# Fitting a nanobody to a mixed polar and hydrophobic face of a DUF4362 protein

This site asks a binder to cover exposed hydrophobic side chains while accommodating the hydroxyls, charges and backbone groups between them. Burying a greasy surface generally pays, but burying a polar group without a partner carries a cost. The target is a DUF4362 domain-containing protein from Paenibacillaceae, possibly just one domain of it, and the binder is a nanobody. All structures and binding effects here come from computer prediction, with no laboratory test behind them.

Target sequence: MSDPYGADQAAANGDIVNVHGKMYNLDKWKLFLENLDKGVPNQVRITQYTIEGDPIFYELVYDGAEAITYTYDNSRDGFGSDAGRPSTVCRGIELEKNKELGSHYKLTGCDNETSNTFWFMNLEAEAEEGSQ

Starting nanobody: QVQLVESGGGLVQAGGSLRLSCAASGYTRNIIVMGWFRQAPGKEREGVAAMFIQDGMPLYADSVKGRFTISRDKGKNTVYLQMDSLKPEDTATYYCAAFRWTPSGELESHWGQGTQVTVSS

Computed backbone of the complex, before any changes:
């Protein structure tokens, strides 16, 4: 992984990328959710950039059975505290609607509170088109 | 509970700038998002900008992208909204909001009292 890890490099590496609402490779998220429903092993990295320009990595590994291993990697966040790569094992992913914040994906059935760092928003265009 | 105090509102001419601040105090654990919402008279309250407190990832409404900038202090207790190139349509009461996870996994919201922003033509 390059240093600095820019959004163009992240997209070229196949990451799902969010740069302050501008999305790259979002089709891989749809595929990951489809493979989760079908019991097909798959993995994705979601790379989201802070306002300071630092990448945060949200890594999901589905084993094809019951387990989704989630790793939150904020080790490159220069403004963050508690830098590291904590992880948890979860059983599912749900799309949750919030009146004020819109739709977002939430990890369910997780072993620990690392899941509370997972946030991947449905953008206004997707929310209006009924992402489900 | 969580207490949110907004400041920085006021009267400004079109094209001008304002900087809003919101300080969170009290029980601030598990706050995941802080943000700004606004409500003009006779209109529904709408989202303006939000920030994930842990990682600093911002979100913006389309109507303010490129003109408004959300930021935070290093301690994560205060968020700011820099509002540039203000238009009369930005006139509203601006509310700070904080969103936290409950133990049951739902988002709970907390709101400030609001600060008035008035943009004259």
């Amino acid at each position: 992984m390059s240093d600095p890890y820019g959004a163009d490099q992240a997209a070229a590496n196949g990451d799902i990328v969010n740069v302050h609402g501008k999305m790259y490779n979002l089709d891989k998220w749809k595929l990951f959710l489809e493979n989760l429903d079908k019991g097909v092993p798959n993995q994705v990295r979601i790379t989201q950039y802070t306002i300071e320009g630092d990448p945060i990595f949200y890594e999901l590994v589905y084993d094809g059975a019951e387990a989704i291993t989630y790793t939150y990697d904020n080790s490159r966040d220069g403004f963050g505290s508690d830098a590291g790569r904590p992880s948890t094992v979860c059983r599912g992913i749900e799309l949750e609607k919030n009146k004020e914040l819109g739709s977002h994906y939430k990890l369910t059935g997780c072993d620990n509170e690392t899941s509370n760092t997972f946030w991947f928003m449905n953008l206004e265009a997707e929310a209006e088109e009924g992402s489900q | 509970q969580v207490q949110l105090v907004e400041s920085g509102g006021g009267l400004v001419q079109a094209g001008g700038s304002l900087r809003l601040s919101c300080a969170a105090s009290g029980y601030t654990r598990n706050i995941i998002v802080m943000g700004w919402f606004r409500q003009a008279p006779g209109k529904e309250r709408e989202g303006v900008a939000a920030m994930f407190i842990q990682d600093g990832m911002p979100l913006y409404a389309d109507s303010v992208k490129g003109r408004f900038t959300i930021s935070r202090d290093k301690g994560k207790n205060t968020v700011y909204l820099q509002m540039d190139s203000l238009k009369p349509e930005d006139t509203a009461t601006y509310y700070c909001a904080a969103f936290r996870w409950t133990p049951s996994g739902e988002l709970e919201s907390h709101w400030g009292q609001g600060t008035q922003v008035t943009v004259s033509s």

Numbering runs sequentially along each chain, without an antibody scheme. Mutations are always in the binder, and target residues are labelled as such. Each variant is built on and compared with the reference, meaning the best design so far.

## The CDR2 backbone and its neighbours

After G56->Y + M57->T + L107->Y, the binder is predicted to bind more loosely. In the reference, G56 makes a backbone-to-backbone hydrogen bond with target I51, M57 rests on target Q48, and L107 in CDR3 lies against target N98 and W119. The variant has no reliable pose, so its contacts cannot tell us which mutation hurts.

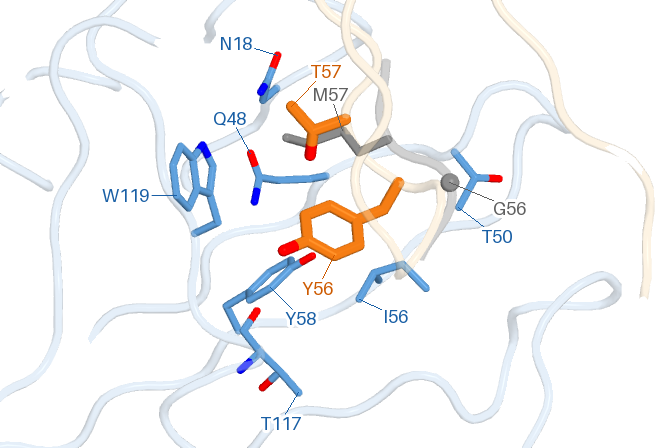
G56->Y + M57->T laid onto the earlier pose near target Q48, T50 and I56, with old side chains gray, new ones orange and target residues blue. Throughout, dashed lines are the polar contacts of just the one model drawn; some don't hold up in repeat predictions, and the text doesn't count them.

Probably, G56->W + F99->H leaves the binder with a weaker grip on the target, going by the prediction. F99 in CDR3 normally covers target E100 and L101, but again the model cannot place the variant with confidence. Both variants put a large ring where glycine was. I suspect the backbone pairing needs glycine's small size or flexibility, though neither tests that alone.

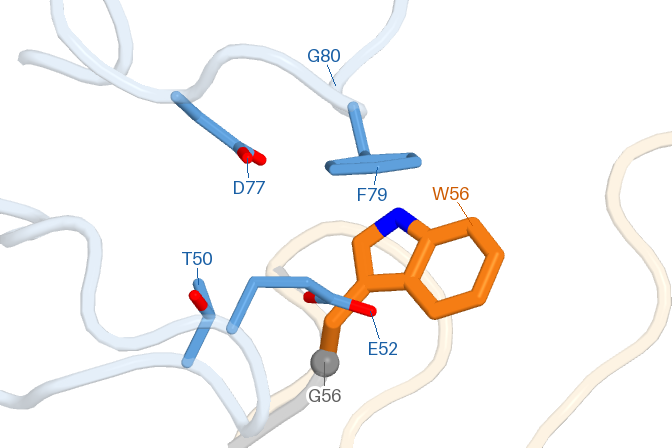
G56->W near target T50, E52 and F79.

## The surface around target W119

For R29->S + Q54->I + W101->R, the predicted classification is affinity-enhancing, and this becomes the reference. Position 29 in CDR1 has no consistent contact either way. In CDR2, Q54 only grazes target D77, whereas I54 sits against target Y72 and T117. In CDR3, W101 lies on target K106, N116 and W119, while R101 keeps N116 and forms a salt bridge with target E96, despite the like charge of K106 nearby. Both the packing and the ion pair could help, but the pose also shifts and the credit cannot be divided.

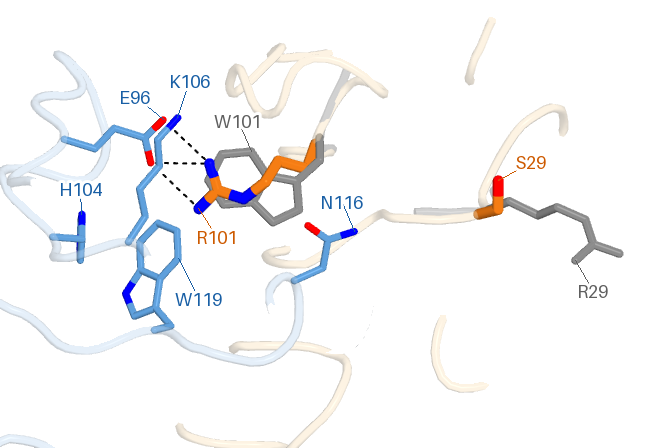
W101->R + R29->S, with target E96, K106, N116 and W119.

With I32->N + F52->L + M57->Y, the modelled hold on the target is about unchanged, so the reference stays. Position 32 in CDR1 trades packing on target W119 for a hydrogen bond to the backbone of target N116. L52 touches W119 as F52 does. Y57 keeps target Q48 and adds packing and a hydrogen bond with target N18. Gains and losses may be cancelling.

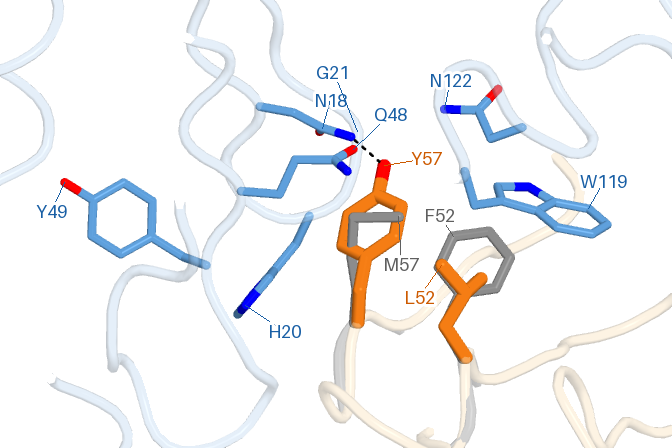
M57->Y + F52->L near target N18, Q48 and W119.

From what the model says, F52->L + S109->D likely enhances binding, and both mutations carry forward. Leucine takes over phenylalanine's contact with target W119, so an aromatic ring appears unnecessary there. Position 109 in CDR3 has no lasting contact before or after. The contacts do not explain the gain or assign it to either mutation.

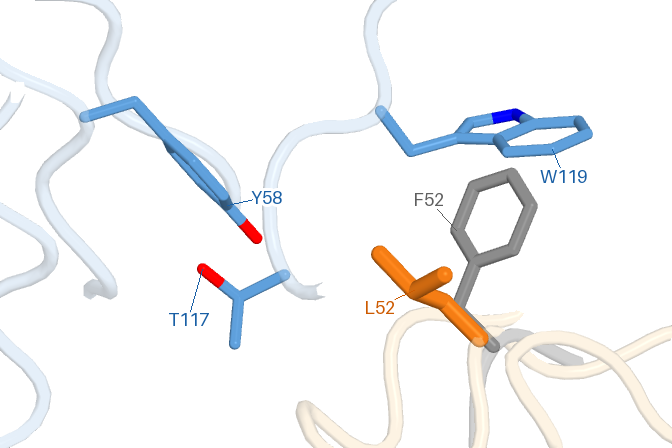
F52->L beside target Y58, T117 and W119.

Basically, I32->N alone pushes predicted binding downward here, and I32 stays. Asparagine still touches target W119 and adds a hydrogen bond to the backbone of target N116. An extra hydrogen bond need not be a net gain, since both partners give up water to form it, but the contacts offer no clear cause.

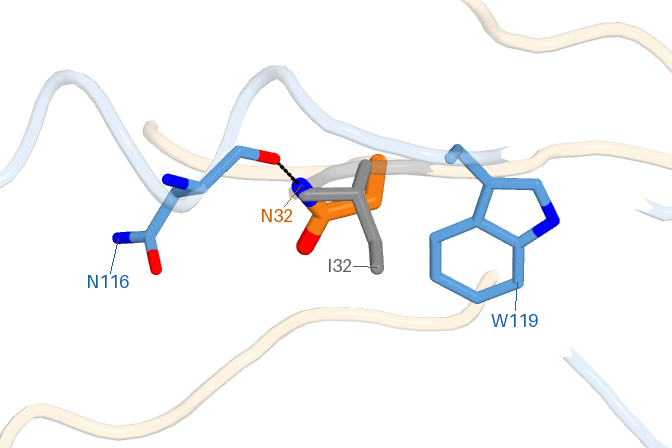
I32->N between target N116 and W119.

After N30->K, the binder is expected to bind about as before, and the mutation is not kept. N30 in CDR1 only brushes target E113 and N116, while lysine reaches E113 for a salt bridge. An ion pair at the wet rim of an interface often earns little, which may be the case here.

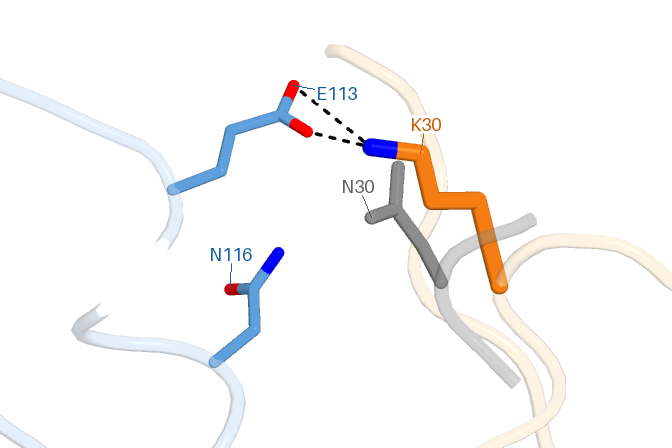
N30->K near target E113 and N116.

## CDR2 against the target's strands

Probably, D55->R leaves the binder more weakly attached, as modelled. D55 nestles against target I56 and Y72 and hydrogen bonds to target Y58 and Y72. Arginine keeps I56 and the bond to Y58, and packs on Y58, but loses Y72. A short carboxylate seems better suited to accepting bonds from both tyrosine hydroxyls than a long cation.

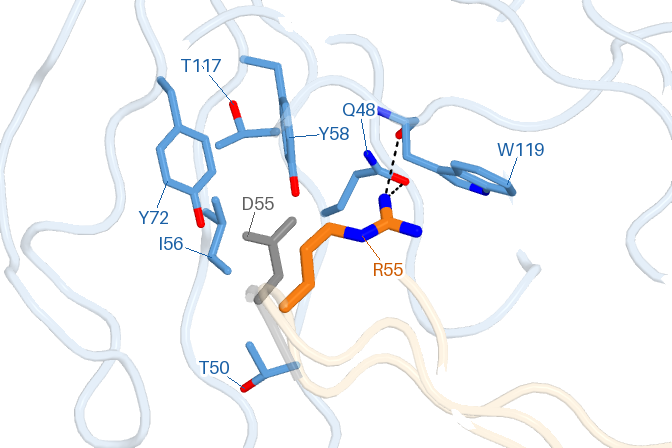
D55->R among target I56, Y58 and Y72.

M57->I comes out as affinity-enhancing in the prediction and joins the reference. Where methionine touches target Q48, isoleucine also reaches target Y49 and T50. Its compact, branched shape plausibly fits this strand with less flexibility to lose. Elsewhere, D55 shifts its packing from target I56 to Y58, and binder G105 loses a backbone hydrogen bond to target K106.

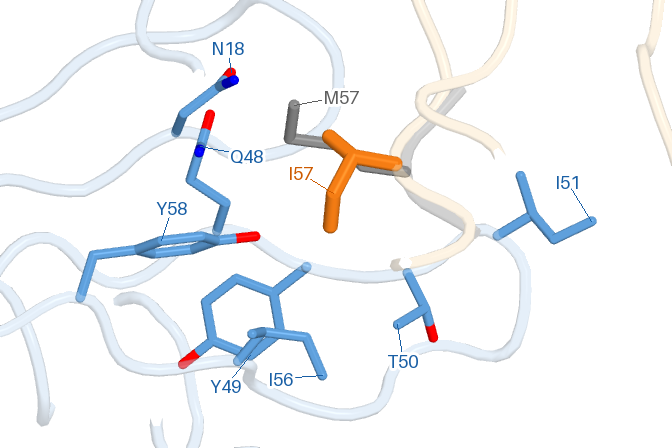
M57->I against target Q48, Y49 and T50.

## CDR3 and CDR1 near target L101 and W119

With F99->K, the predicted hold loosens sharply. Phenylalanine covers target E100 and L101, but lysine ends up against target W119 instead of pairing with the glutamate. The pose moves, binder V33 leaves L101, and the salt bridge from framework R45 to E100 breaks. Despite some new packing elsewhere, the ring appears to be what keeps this side seated.

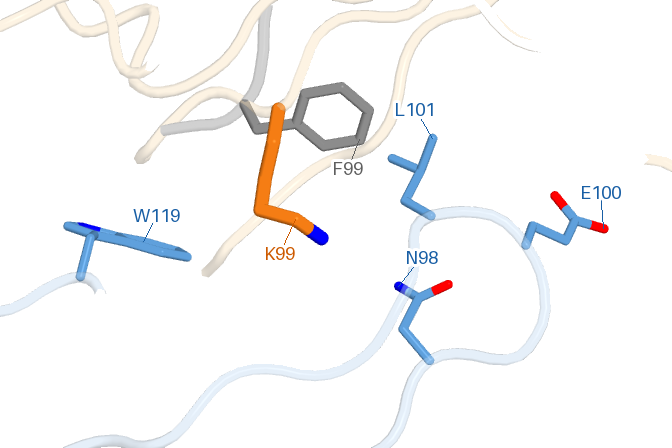
F99->K near target E100, L101 and W119.

From what the model says, I32->N on the current reference likely enhances binding, and it is kept. N32 touches target W119 as I32 does, this time without the bond to target N116. Binder A50, L52 and D55 gain packing on target L123, M121 and I56 respectively. Meanwhile, D55 stops packing on target Y58, I57 leaves target T50, and binder R72 loses its salt bridge to target E52.

The same mutation is predicted to hurt earlier, and the two backgrounds differ only by M57->I. The benefit may therefore come from how the whole interface settles, more than from asparagine's own contact.

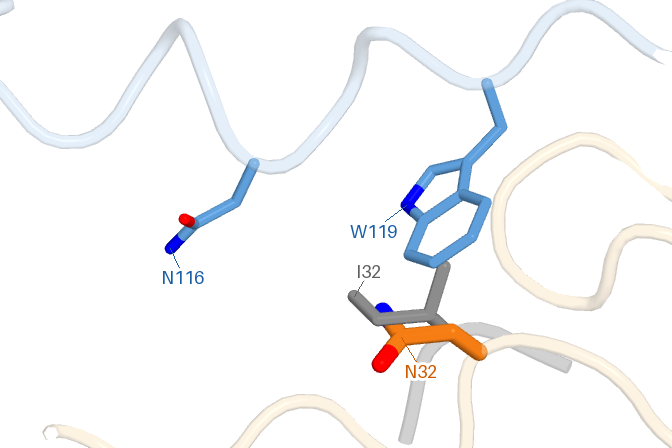
I32->N with target N116 and W119.

## Side chains along CDR2

Basically, L52->Y + D55->G pushes expected binding downward. Tyrosine keeps leucine's contacts with target W119 and M121. Glycine, however, only skims the pocket that D55 fills and forfeits the hydrogen bonds to target Y58 and Y72. That loss is the likelier cause, although the mutations are not separated.

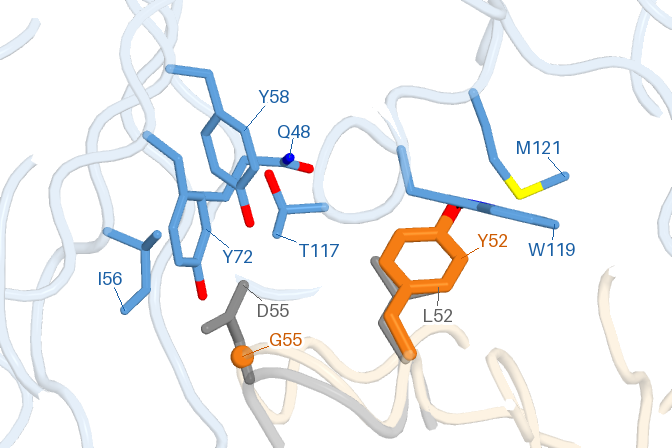
D55->G + L52->Y near target Y58, Y72, W119 and M121.

After D55->Y, the binder is predicted to bind far more loosely. The ring lies on target Y72 and T117, and the side chain bonds to the T117 backbone, but the hydrogen bonds to both target tyrosines vanish. Binder I54 also loses T117, while A50 and L52 lose target L123 and M121. Every replacement tried at 55 gives up the bond to Y72, suggesting that aspartate's particular geometry matters.

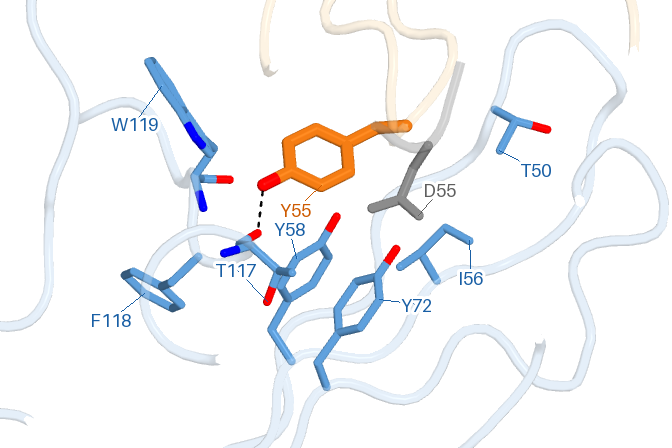
D55->Y among target Y58, Y72 and T117.

Probably, I57->F leaves the binder holding on much less tightly, according to the prediction. The side chain abandons target Q48 and Y49 for target H20 and G21, and the pose shifts. Binder L59 loses target H20 and L123, and A50 loses L123 too. The ring may be displacing its neighbours. Still, tyrosine at 57 appears in a neutral combination on an earlier background, so bulk alone is not a full explanation.

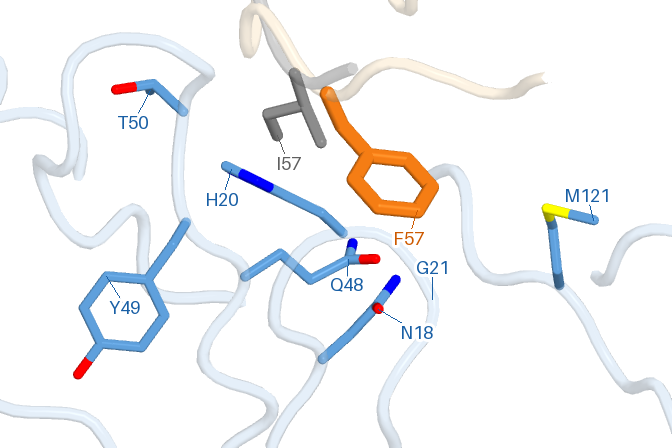
I57->F near target H20, G21, Q48 and Y49.

P58->L is classed by the prediction as strongly affinity-reducing. Proline fits against target H20, T50 and I51, and leucine retains H20 and I51 but not T50. Binder L59 also loses H20, and L52 loses target M121. Proline restricts the backbone, so it probably holds this stretch in shape as well as filling space.

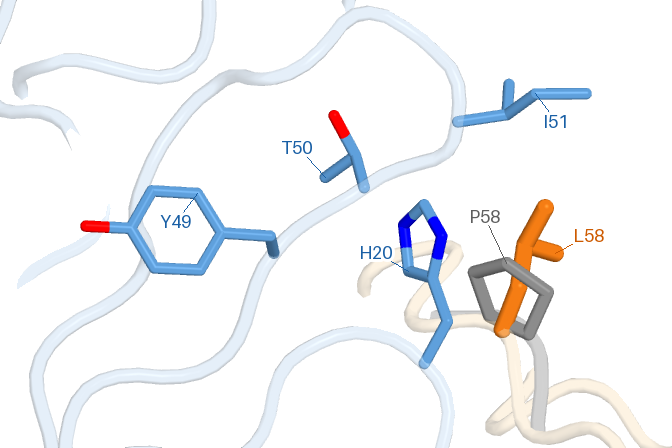
P58->L against target H20, T50 and I51.

## Target M121, L123 and the nearby charges

With M51->L + L52->V + L59->R, the modelled hold loosens a great deal. L51 meets target I51 more fully than methionine does, but the shorter V52 keeps target W119 and loses M121. L59 covers target H20, M121 and L123, whereas arginine retains only M121 and bonds to the backbone of target L101. Framework Y60 also loses its packing and backbone hydrogen bond with H20. Putting a charge on this largely hydrophobic patch is a reasonable suspect, though it is not tested alone.

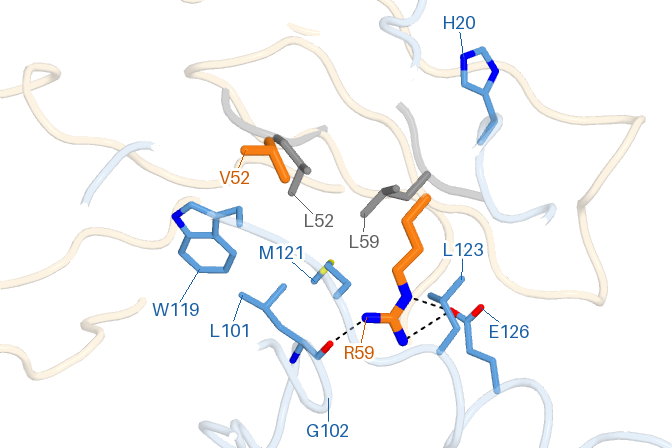
L59->R + L52->V near target H20, L101, W119, M121 and L123.

From what the model says, L52->G + R101->Q likely diminishes binding, so the reference stands. Glycine gives up leucine's packing on target W119 and M121. Glutamine loses arginine's salt bridge to target E96 and its contact with W119, and only grazes target K106 and N116. Binder D55 also loses its hydrogen bond to target Y72. Either mutation could account for the drop.

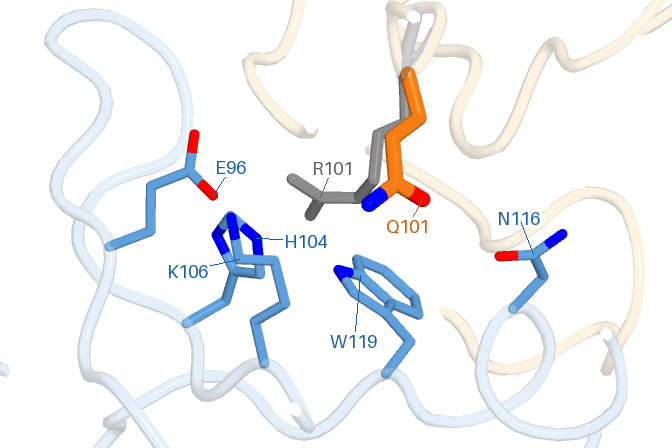
R101->Q near target E96, K106, N116 and W119.

## The assembled interface

The best design carries R29->S + I32->N + F52->L + Q54->I + M57->I + W101->R + S109->D. It is predicted to bind far better than the starting nanobody, with a confidently modelled interface.

Final sequence: QVQLVESGGGLVQAGGSLRLSCAASGYTSNINVMGWFRQAPGKEREGVAAMLIIDGIPLYADSVKGRFTISRDKGKNTVYLQMDSLKPEDTATYYCAAFRRTPSGELEDHWGQGTQVTVSS

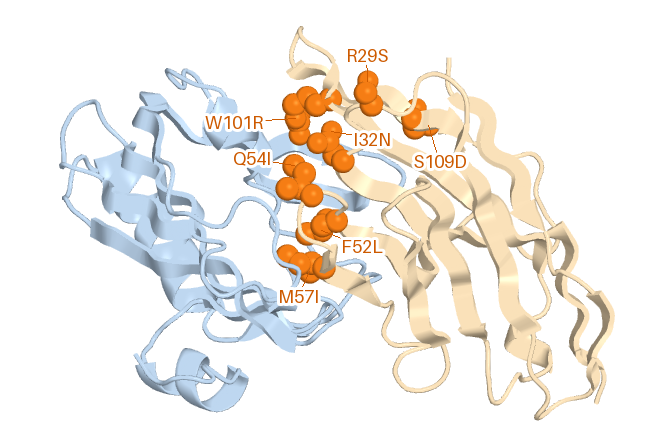
The whole final complex, with the target pale blue, the binder pale orange and side chains that differ from the start as orange spheres.

The predictions favor a closely fitted CDR2. The clearest preferences are aspartate at 55 for target Y58 and Y72, isoleucine at 57 along target Q48 and Y49, and proline at 58 against target H20, T50 and I51. With less certainty, because they are only changed in combinations, they favor glycine at 56 and hydrophobic side chains at 52, 54 and 59: L52 on target W119 and M121, I54 on target T117, and L59 on target H20, M121 and L123.

In CDR3, they favor phenylalanine at 99 over target E100 and L101, supported by framework F37, R45 and W111 around E100. Arginine at 101 plausibly helps by reaching target E96. Asparagine at 32 is favored only in the background containing I57.

The models argue against replacing D55, putting phenylalanine at 57, leucine at 58 or lysine at 99, and more tentatively against large rings at 56, trimming L52 or charging position 59. A new salt bridge or hydrogen bond does not by itself predict tighter binding, so judge each mutation by what happens to its neighbours too.